Side-chain changes in a nanobody against an E3 ubiquitin-protein ligase

This site asks a binder to cover nonpolar side chains while also satisfying nearby charges and exposed backbone groups, which are costly to take out of water. The target is an E3 ubiquitin-protein ligase from Acanthomorphata, possibly a single domain of it. All structures and binding effects here are computed, with no experimental measurements behind them.

Target sequence: MGHNGPHELLNSVHEYTWISEGSVVKITYVIPDGIQSVDHPAPGQPFTGGTFEAFLPDCAQTRRLLPRLREAFSRGHTFTVMGGKVKWDSIPHKTSLHGGKTTNGYPDSTYLNRLSTILTSLGIP

Starting nanobody: QVQLQESGGGLVQAGGSLRLSCAVSGITFSNLIMYWYRQAPGKQRELVAIISVSGIEIYADSAKGRFTISRDNTKNTVYLQMDNLKPEDTAVYYCNAEDGIRNYWGQGTQVTVSS

Folding the sequences together gives this model.
């Protein structure tokens, strides 16, 4: 059970894992279907979960970010529910390895620093 | 088809205020994470503020206490209220939207703060 933000926490069982292959870390979030909590737009109504993947360069900065990202997920900052579906919320993720910022991918030279700044602002140093 | 149109920039004296707007069309606005970035001449584009899908506001250190991001989902518009402006705030300000798959940019609006 993750920590609730004001409106974002999912009360269903959640899974956060990551693997490193070559120079890339892949994060996988698994969010089962469930019932919206009091912190969501329609408490008591169902929502459809999903599996969500994101990518980071495998480097020391990323390795320091991974436990902070786990904490953000546990606190409910990563996803919210809109229209009965799970959506990304407060934490920017790279969902593509390529295409630059336009496709939520790389290169994006400021991304890891931006991510650290956001996590610190959310109280996760 | 997706369009982000910034407005509200201009020339302002130090200590003054401006309110930027970004109108979004061609996509479901309430599903978007909305960002303000800025870029001064010769510098990299830097984050100013974020407002999440659920309305959580996040600010860069340079903006805390002076800038306020907000959104109006009925008008498909995100705002940046900028108070106590400084010459260092002079930049082109960009609206940026993210839906988890794609990222969209506006054309930018110039903010110039004179001393």
């Amino acid at each position: 059970m993750g920590h609730n933000g004001p409106h974002e926490l999912l009360n269903s069982v959640h899974e956060y894992t990551w693997i490193s292959e070559g120079s890339v870390v892949k994060i996988t979030y698994v969010i089962p279907d469930g019932i919206q909590s009091v912190d969501h737009p329609a408490p008591g109504q169902p929502f459809t979960g999903g599996t969500f993947e994101a990518f980071l360069p495998d480097c020391a900065q990323t390795r320091r970010l991974l436990p902070r990202l786990r904490e953000a997920f546990s606190r409910g900052h990563t996803f919210t529910v809109m229209g009965g579906k799970v959506k990304w919320d407060s934490i920017p993720h790279k969902t593509s390895l390529h295409g630059g910022k336009t496709t939520n991918g790389y290169p994006d030279s400021t991304y890891l620093n931006r991510l650290s700044t956001i996590l610190t602002s959310l109280g996760i140093p | 088809q997706v369009q982000l149109q910034e407005s509200g920039g201009g020339l302002v004296q130090a200590g003054g205020s401006l309110r930027l707007s970004c109108a979004v069309s061609g996509i479901t606005f309430s599903n978007l994470i909305m960002y303000w970035y800025r870029q001064a001449p010769g510098k990299q584009r830097e984050l100013v503020a974020i407002i999440s899908v659920s309305g959580i506001e996040i600010y860069a250190d340079s903006a805390k206490g002076r800038f306020t991001i907000s959104r109006d989902n009925t008008k498909n518009t995100v705002y940046l209220q900028m108070d106590n402006l400084k010459p260092e705030d002079t930049a082109v300000y960009y609206c940026n939207a993210e839906d988890g798959i794609r990222n969209y940019w506006g054309q930018g609006t110039q903010v110039t703060v004179s001393s």

Numbering runs sequentially along each chain, without an antibody scheme. In the starting model, the binder's CDR2 meets target loop residue D89 and helix residues I118 and L122, while CDR3 lies along the target's K101–N104 loop. Each step modifies the running best, initially the starting nanobody, and is compared with it.

Step 1. S30T adds a methyl group to a CDR1 serine that grazes target M82. Predicted affinity is about the same, and the change is not kept. Threonine is just as peripheral, which probably explains the indifference, although binder E98 loses its hydrogen bond to target N104.

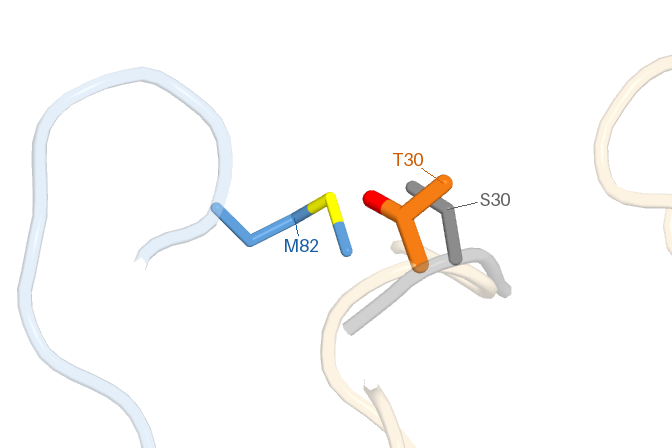
S30T beside target M82, with the old side chain in gray, the new in orange and the target in blue. Dashes in these pictures mark polar contacts in a single prediction; the text goes by what most predictions agree on, which may be fewer bonds.

Step 2. I50R puts a long cation in place of a CDR2 isoleucine resting against target I118. By the model, the variant is less likely to bind, so I50 stays. No reliable pose emerges, but a charged group plausibly suits this nonpolar contact poorly.

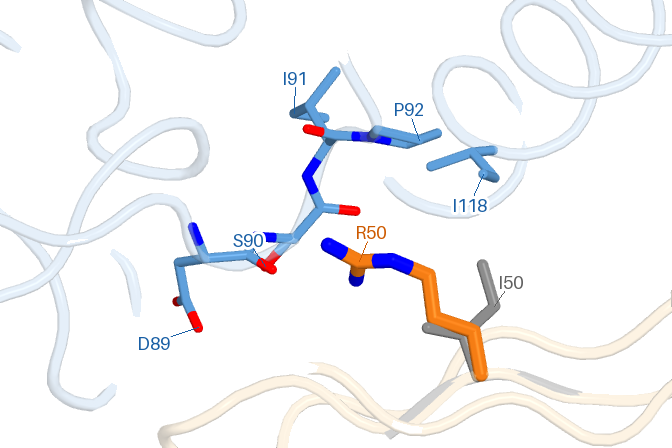
I50R laid onto the earlier design's pose, with target D89, S90, I91, P92 and I118.

Step 3. S54V replaces a CDR2 serine that hydrogen-bonds to target D89 through both backbone and side chain. Predicted affinity decreases, and serine is retained. The variant cannot be placed with confidence; a likely cause is that valine has no hydroxyl to offer the carboxylate.

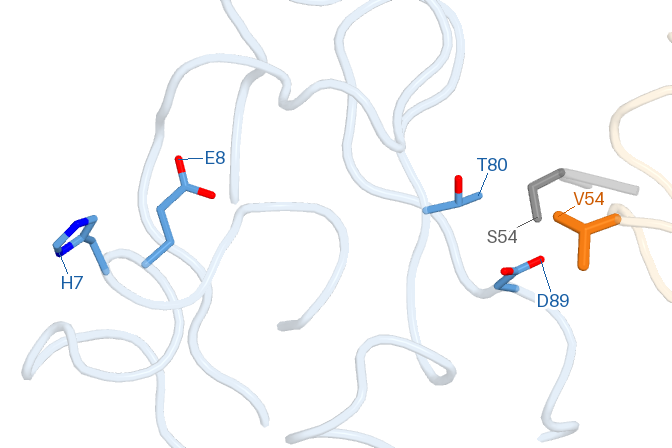
S54V with target H7, E8, T80 and D89.

Step 4. G100D gives an acidic side chain to a CDR3 glycine whose backbone hydrogen-bonds to target T95. Predicted affinity increases, making this the running best. D100 forms a salt bridge with target K87 and lies against W88, in place of the T95 bond. Target N104 gains a backbone hydrogen bond from binder D99 and loses its bond to E98. The added contacts, and perhaps a stiffer loop, may explain the gain.

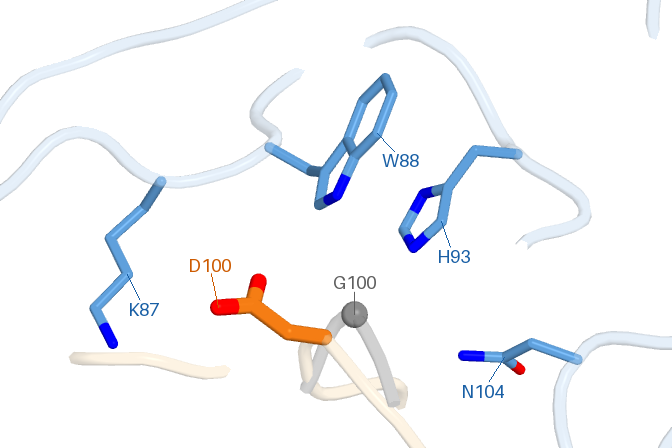
G100D with target K87, W88, H93 and N104.

Step 5. E98I and R102Y remove two CDR3 charges: E98 sits against target N104, and R102 skims T102, T103 and N104. The pair is far less likely to bind, by the model, and is dropped. Without a dependable pose or single changes to compare, neither can be assigned the loss.

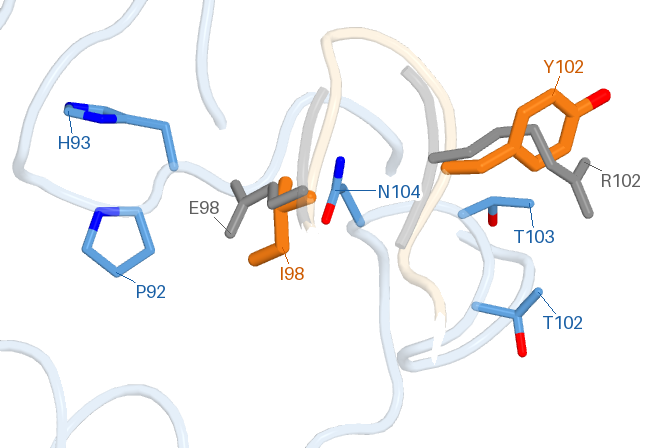
E98I and R102Y with target P92, H93, T102, T103 and N104.

Step 6. Y35Q exchanges a CDR1 ring that brushes target P92 for an amide. There is little difference in predicted affinity, and Y35 remains. Q35 has no persistent target contact, while binder I58 picks up one with target S90. The ring seems to contribute little across the interface.

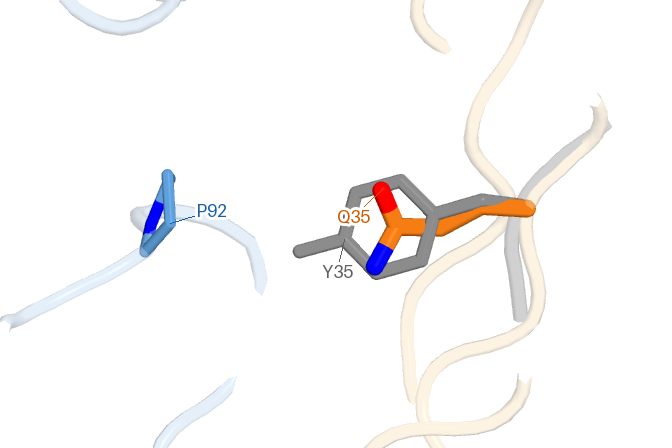
Y35Q beside target P92.

Step 7. I33R puts a long cation in place of a CDR1 isoleucine resting against target D89. Predicted affinity increases greatly, and R33 joins D100 in the running best. The arginine hydrogen-bonds to the backbone of target D89 and I91 and lies against P92. Its guanidinium probably satisfies loop carbonyls that isoleucine cannot; the modelled bonds are to backbone, despite the acid nearby.

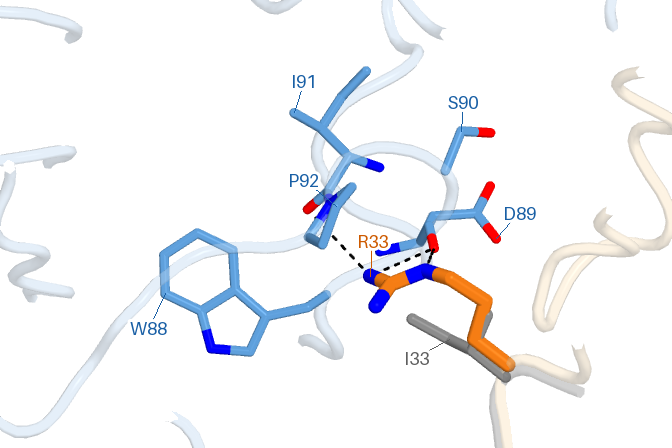
I33R with target W88, D89, S90, I91 and P92.

Step 8. I58L moves the branch point of a CDR2 side chain nestled against target I118 and L122. A large decrease in predicted affinity follows, so I58 stays. Leucine touches target S121 and L122 but leaves I118, and binder D100 gains a backbone hydrogen bond to target T95. Since the isomers are similarly hydrophobic, shape appears to matter here.

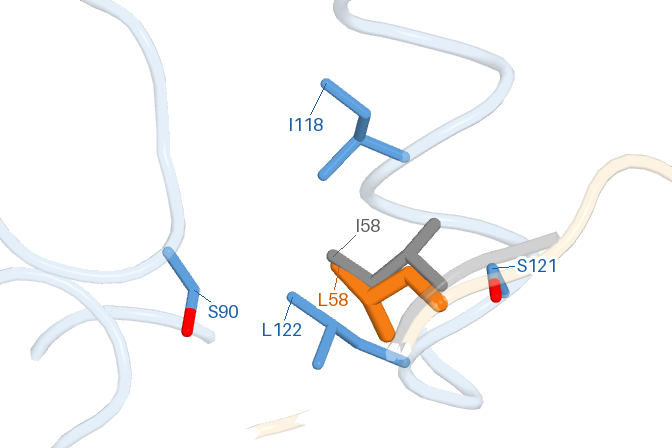
I58L with target S90, I118, S121 and L122.

Step 9. I101V shortens a CDR3 side chain in light contact with target T102, T103 and N104. The model finds it about equally likely to bind, and the running best stands. Valine keeps the same faint contacts, suggesting that the missing carbon does little. Binder N103 gains a hydrogen bond to target N104 without evident benefit.

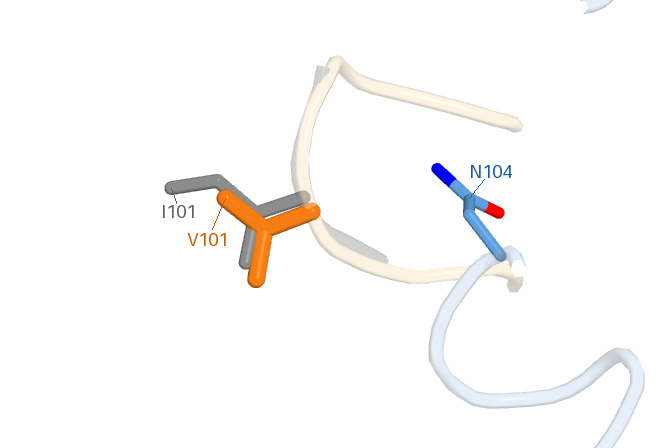
I101V beside target N104.

Step 10. D100I substitutes a hydrocarbon for the CDR3 aspartate, which at this point leans on target W88. Predicted affinity decreases sharply, and D100 is kept. Isoleucine also meets W88 and makes a backbone hydrogen bond to target T95, so the contacts do not explain the loss. Aspartate's advantage over both glycine and isoleucine may reflect attraction to target K87, even though that salt bridge is not consistently present.

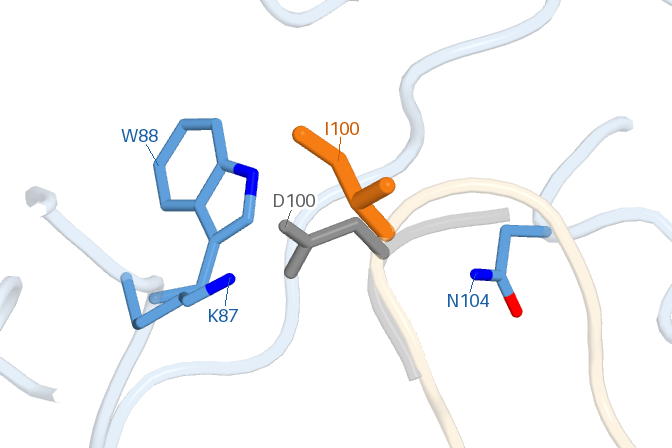
D100I with target K87, W88 and N104.

Step 11. I56V and I101V trim two isoleucines, the first in CDR2 grazing target S90 and L122, the second in CDR3 skimming T102 through N104. This variant is more likely to bind, by the model, and both changes enter the running best. The valines retain those marginal contacts, leaving no clear structural reason. Because I101V alone is neutral in step 9, the gain presumably comes from I56V or the combination.

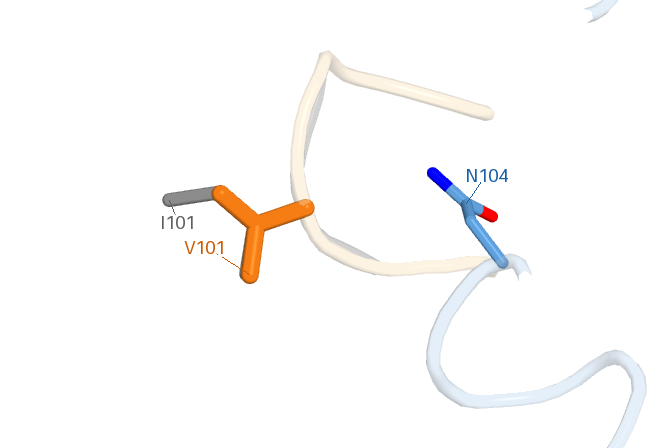
The I101V change of this pair, beside target N104.

Step 12. I58H brings a polar ring to the CDR2 position that covers target I118 and L122. By the model, binding becomes far less likely, and the change is discarded. Histidine touches both residues and adds a hydrogen bond to target S121, while binder W105 loses contact with target K101. Together with step 8, this suggests a close fit for isoleucine that an extra hydrogen bond cannot replace.

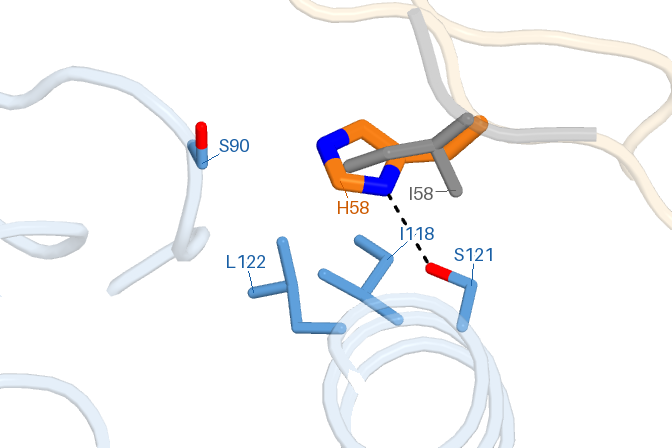
I58H with target S90, I118, S121 and L122.

Step 13. D99E and N103D alter CDR3, where D99 makes a backbone hydrogen bond to target N104, and N103 lies against target K101 and T102, pairing backbones with T102. Predicted affinity decreases steeply, so neither is carried forward. Both new residues preserve those contacts, although binder W105 comes away from target K101. The contacts hardly account for so large a loss, and the two changes cannot be separated.

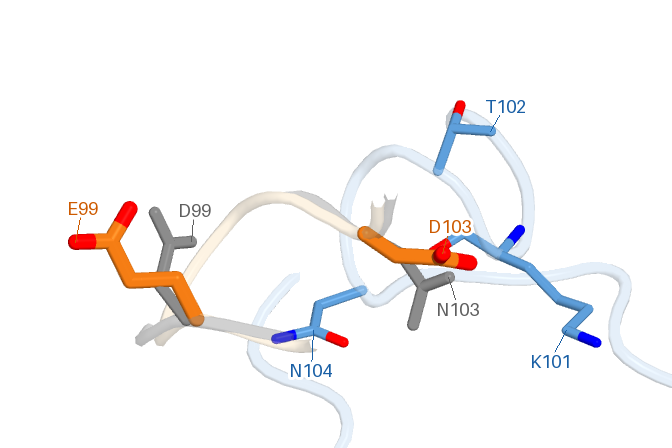
D99E and N103D with target K101, T102 and N104.

Step 14. S52D replaces a CDR2 serine that hydrogen-bonds to target D89 and touches both D89 and S90. The model makes this variant much less likely to bind, and S52 stays. No trustworthy pose results. Repulsion is the probable cause, since a hydrogen-bond donor beside D89 becomes a second carboxylate.

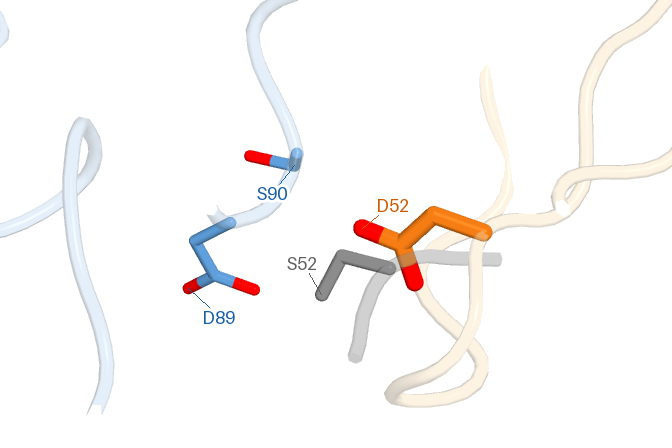
S52D with target D89 and S90.

Step 15. S30T and S54G change two serines: S30 brushes target M82, while S54 touches T80 and bonds to D89 through backbone and side chain. The decrease in predicted affinity is large, and both serines remain. T30 still grazes M82, G54 keeps only the backbone bond, and binder W105 loses target K101. Steps 1 and 3 point to the missing S54 hydroxyl, though S54G is not tested alone.

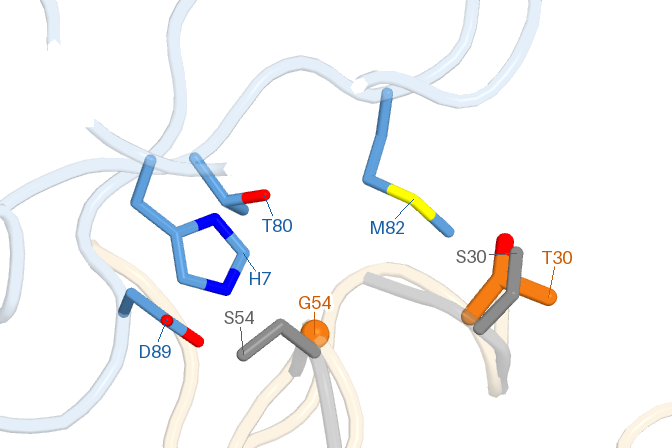
S30T and S54G with target H7, T80, M82 and D89.

Step 16. N31E introduces an acid at a CDR1 position in slight contact with target M82 and K87. Predicted affinity holds roughly steady, and the change is not adopted. E31 lies against K87 and forms a salt bridge with it. At the interface edge, that attraction may only repay the cost of shedding water and ordering the side chains.

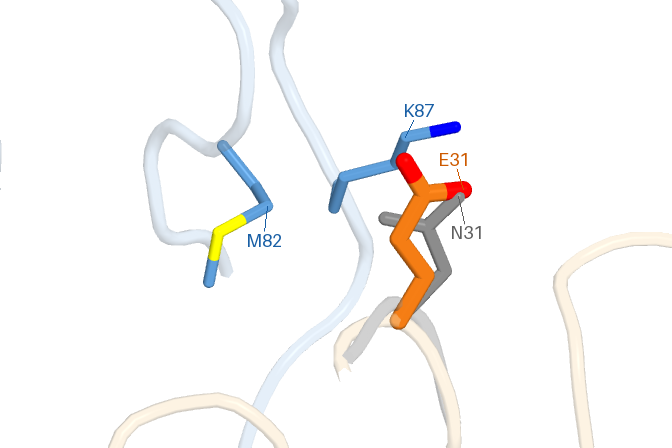
N31E with target M82 and K87.

The overall best is the design from step 11, carrying I33R, I56V, G100D and I101V. Its predicted affinity is far higher than that of the start, and its interface is modelled with confidence.

Final nanobody: QVQLQESGGGLVQAGGSLRLSCAVSGITFSNLRMYWYRQAPGKQRELVAIISVSGVEIYADSAKGRFTISRDNTKNTVYLQMDNLKPEDTAVYYCNAEDDVRNYWGQGTQVTVSS

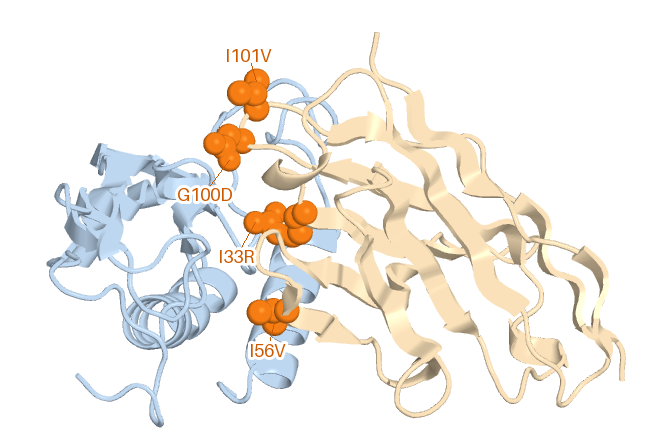
The whole final complex, with the target in pale blue, the binder in pale orange and side chains that differ from the start as orange spheres.

The predictions favor a binder that surrounds the target's D89–P92 loop with hydrogen-bond donors: arginine at binder position 33 for the backbone, and serines at 52 and 54 for D89. Between the serines, V53 covers target T80. Against the target helix bearing I118 and L122, they favor isoleucines at binder positions 50 and 58.

In CDR3, aspartate is the preferred residue of those tried at 100, near target K87 and W88. Binder E98, D99 and N103, supported by N96 and W105, line the target's K101–N104 loop, though their individual requirements remain unresolved. Valines at 56 and 101 are favored as a pair, while the single changes at 30, 31 and 35 matter little.

The predictions argue against arginine at 50, an acid at 52, loss of the hydroxyl at 54, leucine or histidine at 58, isoleucine at 100, and the pairs E98I with R102Y and D99E with N103D. An added hydrogen bond or salt bridge does not by itself raise predicted affinity on this target.